Substitutions in a minibinder against a bacterial cupin

The target is a bacterial cupin, a member of a protein family built on a small beta-barrel.

Target sequence, possibly one domain of a larger protein: MAEERRFKITDFADIPAVPCPCGMSRRAFAESSGGRISFHVVEISTDARMHYHKNHIEIYYILEGSGFLEVDGEKTAVKPGMSILIKEYCRHRSVGKLKIVNVSLPAFDPEDEWFD

Starting sequence of the 67-residue binder: QRPGETEEERRRREREANIAQTQNILYQIERTLNSLDVSTPEGKEARKFLLRYARNQIRVLKELQQQ

In silico complex, binder last:
């Protein structure tokens, strides 16, 4: 029997970009992690609606750009090198043109996006 | 809020903007689905994601239109 590999290496250049509310996203590892995580590189070009998720947390890491993150009523300027933990039910949105890593635990469910 | 705009006018403007944004997202999902190369595992996974994403966006649009 073939043994399942204990790692996965992905070049995001090989992943098709897809639209998201804030711009374009590439995602990996949702299926290969058994749904435990998904890893996203997001190019944010449009201010998204304030939203929240019921069943996962998100970690943002800012790769490029500058702007603001609005989280539970607090507006914080962001720049490369900053990391942001967004827990379940936390209302959040980004403002400005940014490139980020977004990691979701468990894997991001596109049907788990809610608005007030 | 724009100068001279009432709260009711602001809410209406934001609702209309949210409807337009959601319609544009659905349009972009459709275009992406029509051009996506699904011969690769990455393309197949992207298609599955987009179909579920479209479903949620349709729900959001209906909720906005019922306000």
């Amino acid at each position: 029997m073939a043994e399942e590999r204990r790692f996965k290496i992905t070049d995001f250049a090989d992943i098709p970009a897809v639209p998201c509310p804030c711009g374009m996203s590439r995602r990996a590892f949702a299926e290969s992690s058994g749904g435990r995580i998904s890893f996203h590189v997001v190019e944010i070009s449009t201010d998204a609606r304030m939203h929240y998720h019921k069943n996962h947390i998100e970690i943002y890491y800012i790769l490029e750009g500058s702007g603001f993150l609005e989280v539970d009523g607090e507006k914080t300027a962001v720049k490369p090198g900053m990391s942001i933990l967004i827990k379940e039910y936390c209302r959040h949105r980004s403002v400005g043109k940014l490139k980020i890593v977004n990691v979701s635990l468990p894997a991001f469910d596109p049907e788990d996006e809610w608005f007030d | 809020q724009r100068p001279g705009e009432t709260e009711e006018e602001r809410r209406r403007r934001e609702r209309e903007a949210n409807i337009a944004q959601t319609q544009n997202i659905l349009y972009q999902i459709e275009r992406t689905l029509n051009s996506l190369d699904v011969s690769t595992p990455e393309g197949k996974e992207a298609r599955k994601f987009l179909l579920r994403y479209a479903r949620n966006q349709i729900r959001v649009l209906k909720e906005l239109q019922q306000q």

The site consists mostly of target loops. One presents the nonpolar run of Pro16, Ala17, Val18, Pro19, Cys20 and Pro21. Another mixes Phe108, Pro110 and Phe115 with the acidic Asp109, Glu111 and Glu113. Target Arg27, Glu31, Asp47 and Arg49 also take part. The binder meets this surface with two helices and the loop between them.

All structures and binding outcomes here come from prediction, not from measurement. Each mutant is made from, and compared with, the best design so far, called the working design.

1. The binder takes isoleucine in place of Thr32 in the first helix and glutamate in place of Leu36 in the connecting loop. The old residues rest on target Pro19 and Pro16, respectively. Basically, the pair pushes predicted binding downward, and it is dropped. Ile32 still meets Pro19, but Glu36 finds no steady partner, and binder Tyr53 leaves target Pro21. A carboxylate probably suits a proline ring poorly, though either substitution could be responsible.

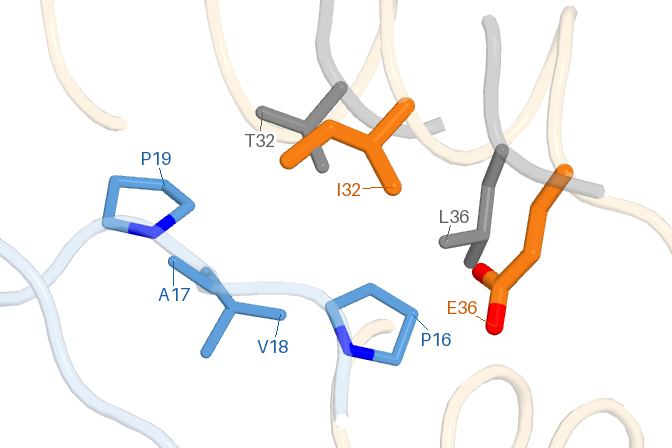
Isoleucine in place of Thr32 and glutamate in place of Leu36 near target Pro16 and Pro19, with old side chains gray, new ones orange and target residues blue. Throughout, dashed lines are the polar contacts of just the one model drawn; the description keeps to bonds found in a majority of the models.

2. Arginine goes in place of Glu45, which sits in the second helix against the similarly charged target Glu31. According to the prediction, this makes the binder no better or worse at holding the target, so Glu45 stays. Arg45 still touches Glu31 but lies near positive target Lys8, and binder Lys48 loses its salt bridge to Glu31. One repulsion seems to be traded for another.

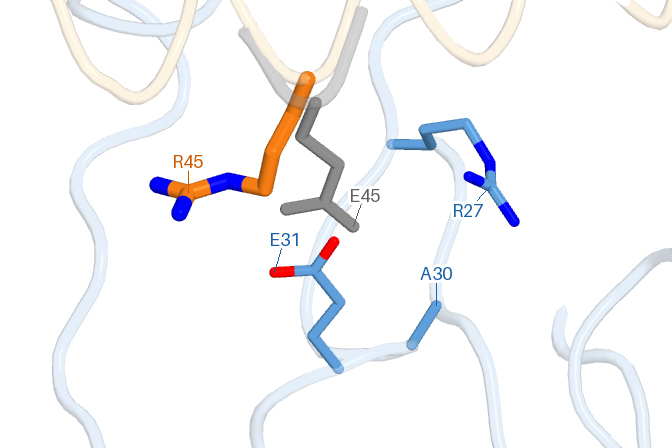
Arginine in place of Glu45, with target Arg27, Ala30 and Glu31.

3. This mutant has alanine in place of Leu36, the partner of target Pro16, and glutamine in place of Arg59. That second-helix arginine hydrogen-bonds to the backbone of target Glu113 and leans on Trp114. From what the model says, the pair likely diminishes binding, and it is set aside. Neither new residue keeps a steady contact. Both may be too short to reach, and their effects cannot be separated here.

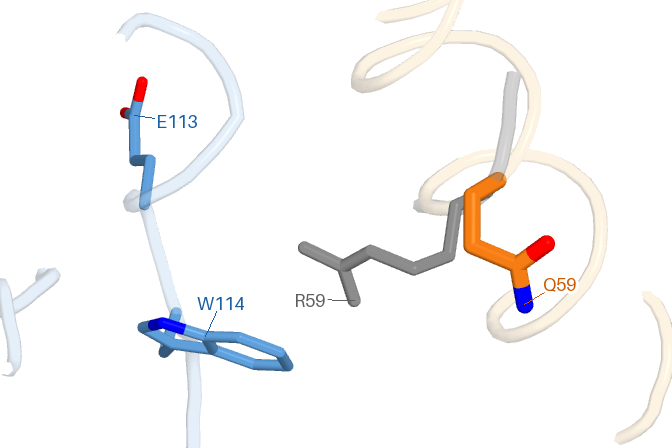
Glutamine in place of Arg59, with target Glu113 and Trp114.

4. Threonine goes in place of Asn56, a second-helix residue that touches target Glu111 and hydrogen-bonds to the backbones of Pro110 and Glu113. With this substitution on the binder, predicted binding is flat against the working design, which stands. Thr56 keeps only the bond to Pro110, suggesting that asparagine's other contacts add little.

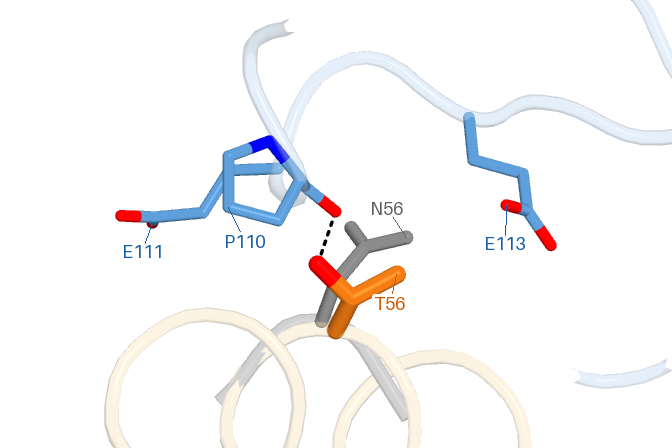
Threonine in place of Asn56, with target Pro110, Glu111 and Glu113.

5. Leucine goes in place of Ala46, which only grazes target Pro16 and Val18 from the second helix. The model suggests this may leave the binder about equally potent at binding, and it is not kept. Leu46 settles against Val18, but three binder contacts disappear: Leu36 with target Pro16, Lys48 with Glu31, and Phe49 with Val18. The extra bulk appears to gain its contact at its neighbors' expense.

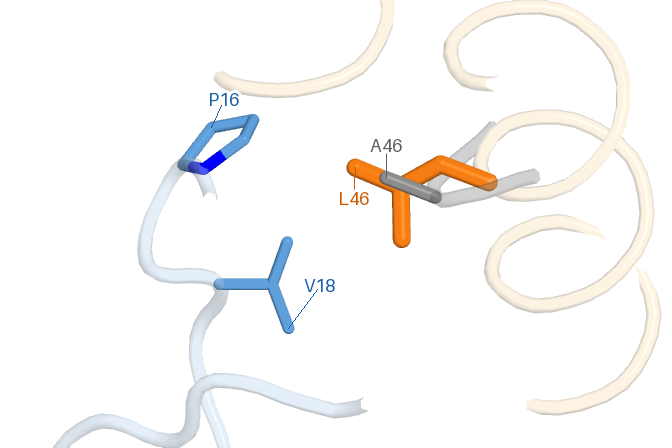
Leucine in place of Ala46, with target Pro16 and Val18.

6. Histidine goes in place of Asn56, the residue beside target Glu111 that bonds to the Pro110 and Glu113 backbones. Basically, histidine pushes predicted binding upward, and this mutant becomes the working design. His56 lies against all three residues and hydrogen-bonds to Glu113. Binder Arg59 exchanges its Glu113 and Trp114 contacts for a salt bridge to target Glu111, while binder Arg52 stops packing against Glu111. The ring plausibly helps by covering more of this loop while still offering a hydrogen bond.

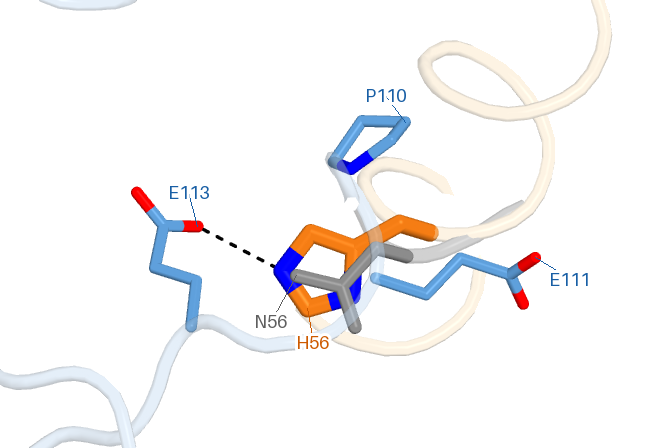
Histidine in place of Asn56, with target Pro110, Glu111 and Glu113.

7. The binder takes lysine in place of Gln28, which meets target Pro19 from the first helix, and aspartate in place of Glu42, which meets target Ile15 from the second. According to the prediction, the binder holds the target about as well as before, and neither is retained. Lys28 preserves the Pro19 contact, presumably through its long carbon chain. The shorter Asp42 only brushes target Asp14, Ile15 and Pro16, so the Ile15 contact looks dispensable.

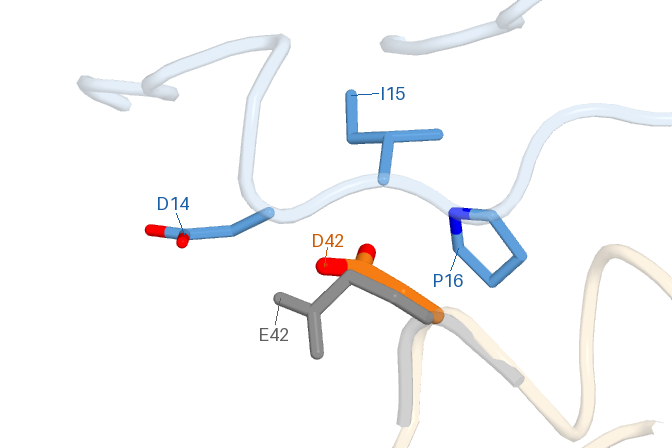
Aspartate in place of Glu42, with target Asp14, Ile15 and Pro16.

8. Glutamine goes in place of Leu36, which covers target Pro16, and isoleucine in place of Arg55, which forms a salt bridge from the second helix to target Glu111. From what the model says, the pair likely weakens binding, so it is discarded. Gln36 only skims target Val18, Ile55 has no steady contact, and binder Thr32 loses its hold on Val18. The cost could lie in the lost nonpolar packing, the lost salt bridge or both.

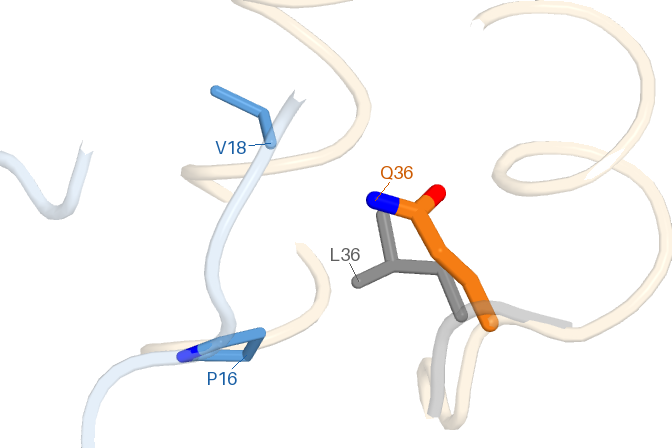
Glutamine in place of Leu36, with target Pro16 and Val18.

9. This mutant has aspartate in place of Glu42 and leucine in place of Arg55, the partners of target Ile15 and Glu111. With these on the binder, computed binding is level with the working design, which is unchanged. Asp42 again makes only glancing contacts, and Leu55 makes no steady one. The Arg55 salt bridge thus seems expendable. That points toward position 36 in mutant 8, although isoleucine at 55 is also less suited to a helix than leucine.

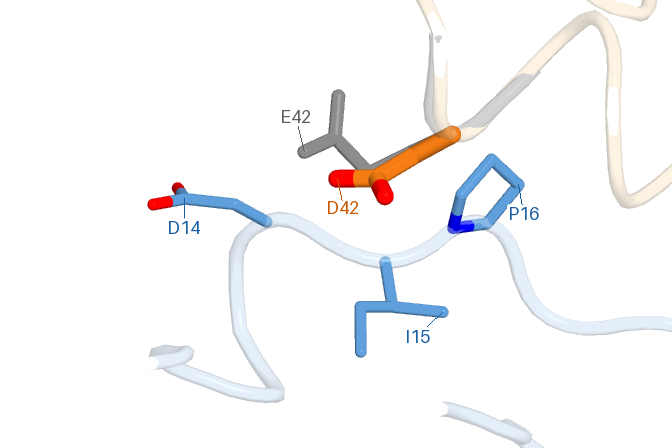
Aspartate in place of Glu42, beside target Asp14, Ile15 and Pro16.

10. Valine goes in place of Thr32, which rests on target Val18 and Pro19, and tryptophan in place of Leu64, which just reaches target Arg49 from late in the second helix. The pair may render the binder less potent in the prediction, and it is dropped. Val32 keeps only Pro19, and Trp64 hardly engages target Arg49 or Phe115. Binder Gln21 moves from target Asp47 to Arg49, while His56 stops packing against target Glu113 and bonds to its backbone instead. These scattered shifts suggest a poorer fit but do not single out either substitution.

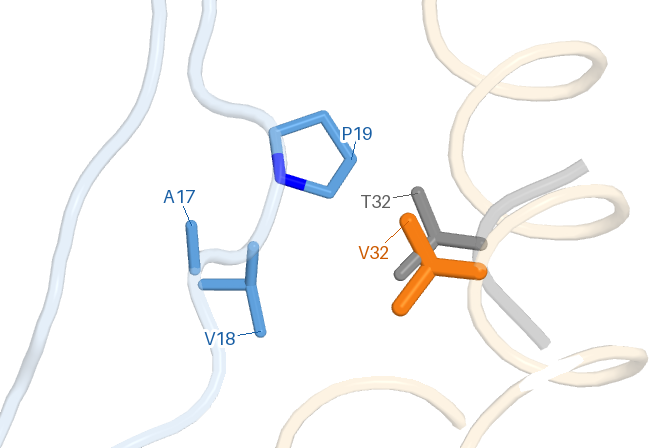
Valine in place of Thr32, with target Ala17, Val18 and Pro19.

11. Arginine goes in place of both Glu45, which touches target Glu31, and Lys48, which forms a salt bridge to it. Basically, the two arginines push modelled binding downward, and neither is kept. Arg48 maintains the bridge, and Arg45 touches Glu31 while again approaching target Lys8. Binder Thr32 loses target Val18, and His56 gains a bond to the target Glu113 backbone. Since Arg45 alone is neutral in mutant 2, Arg48 or the pairing of two bulky cations may be the cause.

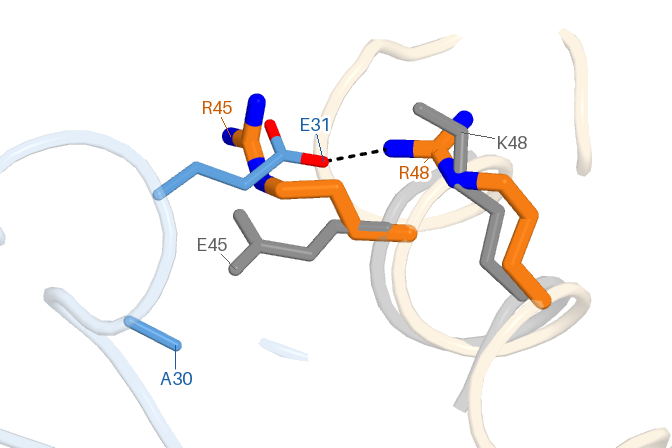
Arginine in place of both Glu45 and Lys48, with target Ala30 and Glu31.

12. The binder takes proline in place of Gln28, next to target Pro19, and threonine in place of Val60, which sits against target Phe115 from the second helix. According to the prediction, the pair makes the binder far worse at holding the target, and it is rejected. Both local contacts survive, and binder Asn18 gains a hydrogen bond to target Arg49. However, binder Gln21 and His56 lose their hydrogen bonds to target Asp47 and Glu113, and binder Ile25 leaves target Pro21. Proline lacks a backbone amide hydrogen and may distort the first helix, while the more polar Thr60 may add to the loss.

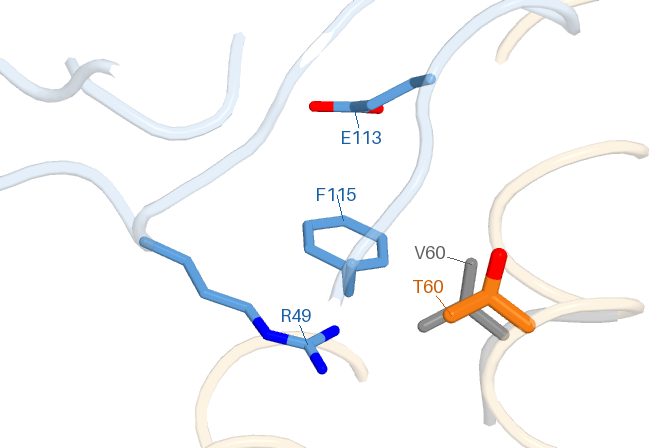
Threonine in place of Val60, with target Arg49, Glu113 and Phe115.

13. Serine alone goes in place of Val60, the neighbor of target Phe115. From what the model says, serine likely diminishes binding, so valine stays. Ser60 scarcely reaches the aromatic ring, which probably needs a larger, nonpolar partner.

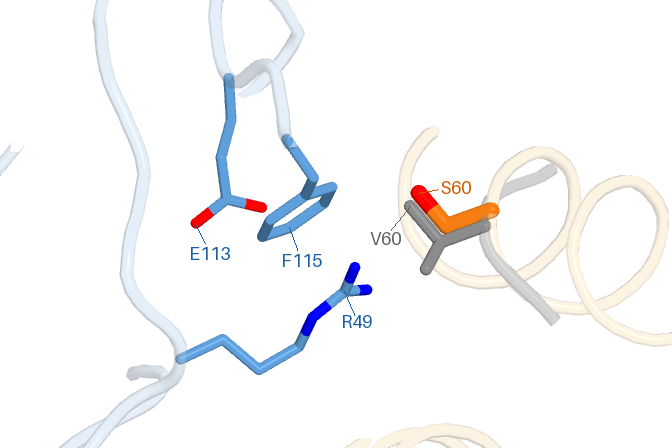
Serine in place of Val60, with target Arg49, Glu113 and Phe115.

14. In the second helix, tyrosine goes in place of Phe49 and methionine in place of Tyr53. Phe49 nestles among target Val18, Arg27, Phe108 and Pro110, and Tyr53 covers target Cys20, Pro21 and Pro110. With both on the binder, predicted binding is up, and this mutant becomes the working design. Tyr49 keeps the same partners, while Met53 keeps Cys20 and Pro110 but not Pro21. The contacts do not explain the gain. A hydroxyl near Arg27 or a more flexible side chain at 53 might help, but neither is tested alone.

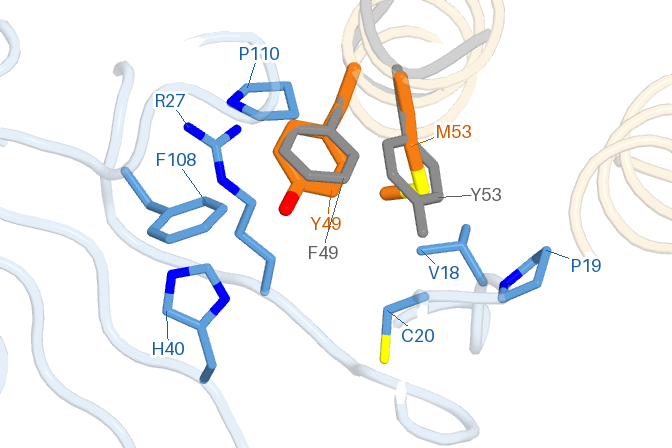
Tyrosine in place of Phe49 and methionine in place of Tyr53, with target Val18, Cys20, Arg27, Phe108 and Pro110.

15. Proline goes in place of Gln1, which has no steady contact at the binder's tip, and tryptophan in place of Gln28, which touches target Pro19. The pair is predicted to leave the binder about as potent as the working design, and it is not adopted. Pro1 remains unengaged, and Trp28 still meets only Pro19. The large ring apparently finds nothing more to cover.

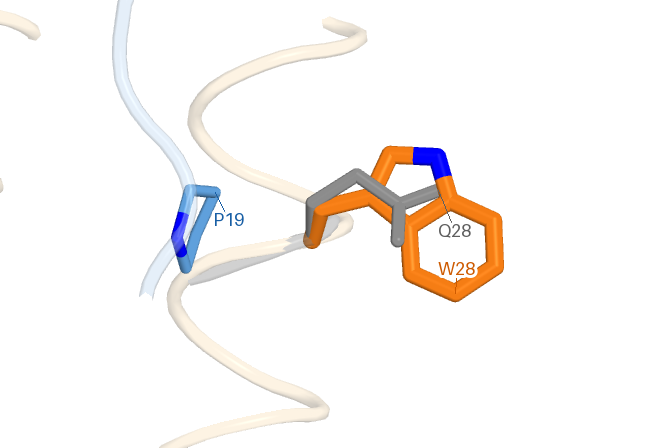
Tryptophan in place of Gln28, with target Pro19.

16. Arginine goes in place of Glu45, still next to target Glu31, now in a binder carrying Tyr49, Met53 and His56. Basically, it moves predicted binding neither way, and Glu45 remains. Arg45 touches Glu31 and sits near target Lys8, again suggesting an exchange of repulsions.

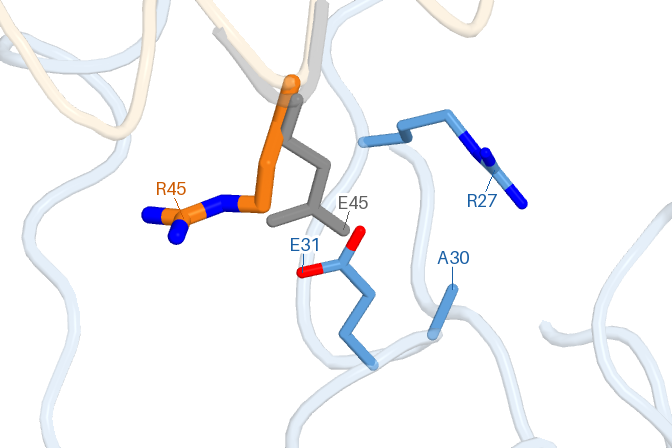
Arginine in place of Glu45, beside target Arg27, Ala30 and Glu31.

The best design overall is mutant 14, which is predicted to bind better than the start and has a confidently modelled interface. It carries tyrosine in place of Phe49, methionine in place of Tyr53 and histidine in place of Asn56.

Final binder sequence: QRPGETEEERRRREREANIAQTQNILYQIERTLNSLDVSTPEGKEARKYLLRMARHQIRVLKELQQQ

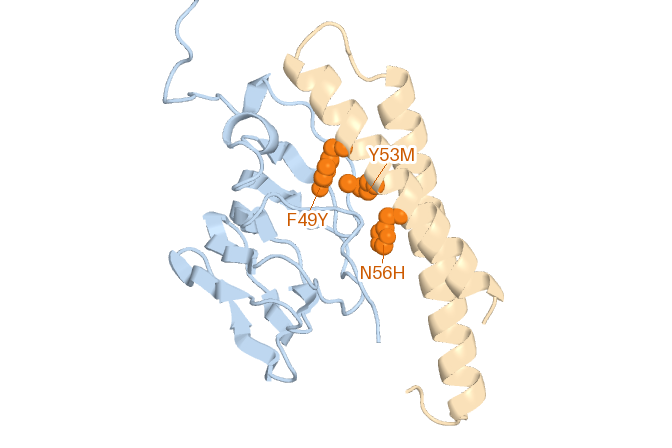
The final complex, with the target pale blue, the binder pale orange and the substituted Tyr49, Met53 and His56 as orange spheres.

The predictions favor a second helix that spans the target's two main loops. They prefer an aromatic residue at binder position 49 with a nonpolar one at 53, best as tyrosine and methionine together. They also favor histidine at 56 against target Pro110, Glu111 and Glu113, and nonpolar valine at 60 against target Phe115. Along the target's proline-rich loop, binder Ile25, Thr32, Leu36 and Leu50 supply packing. Every mutant that replaces Thr32 or Leu36 is predicted to bind worse, though each carries a second substitution.

Binder Lys48, Arg52 and Arg55 pair with the target's acidic residues, but the bridge from 55 appears optional, and reversing the charge at 45 brings no computed gain. Position 42 tolerates aspartate, and 28 tolerates lysine or tryptophan. The predictions argue against small or polar residues at 36 and 60, arginines at 45 and 48 together, and probably proline within the first helix.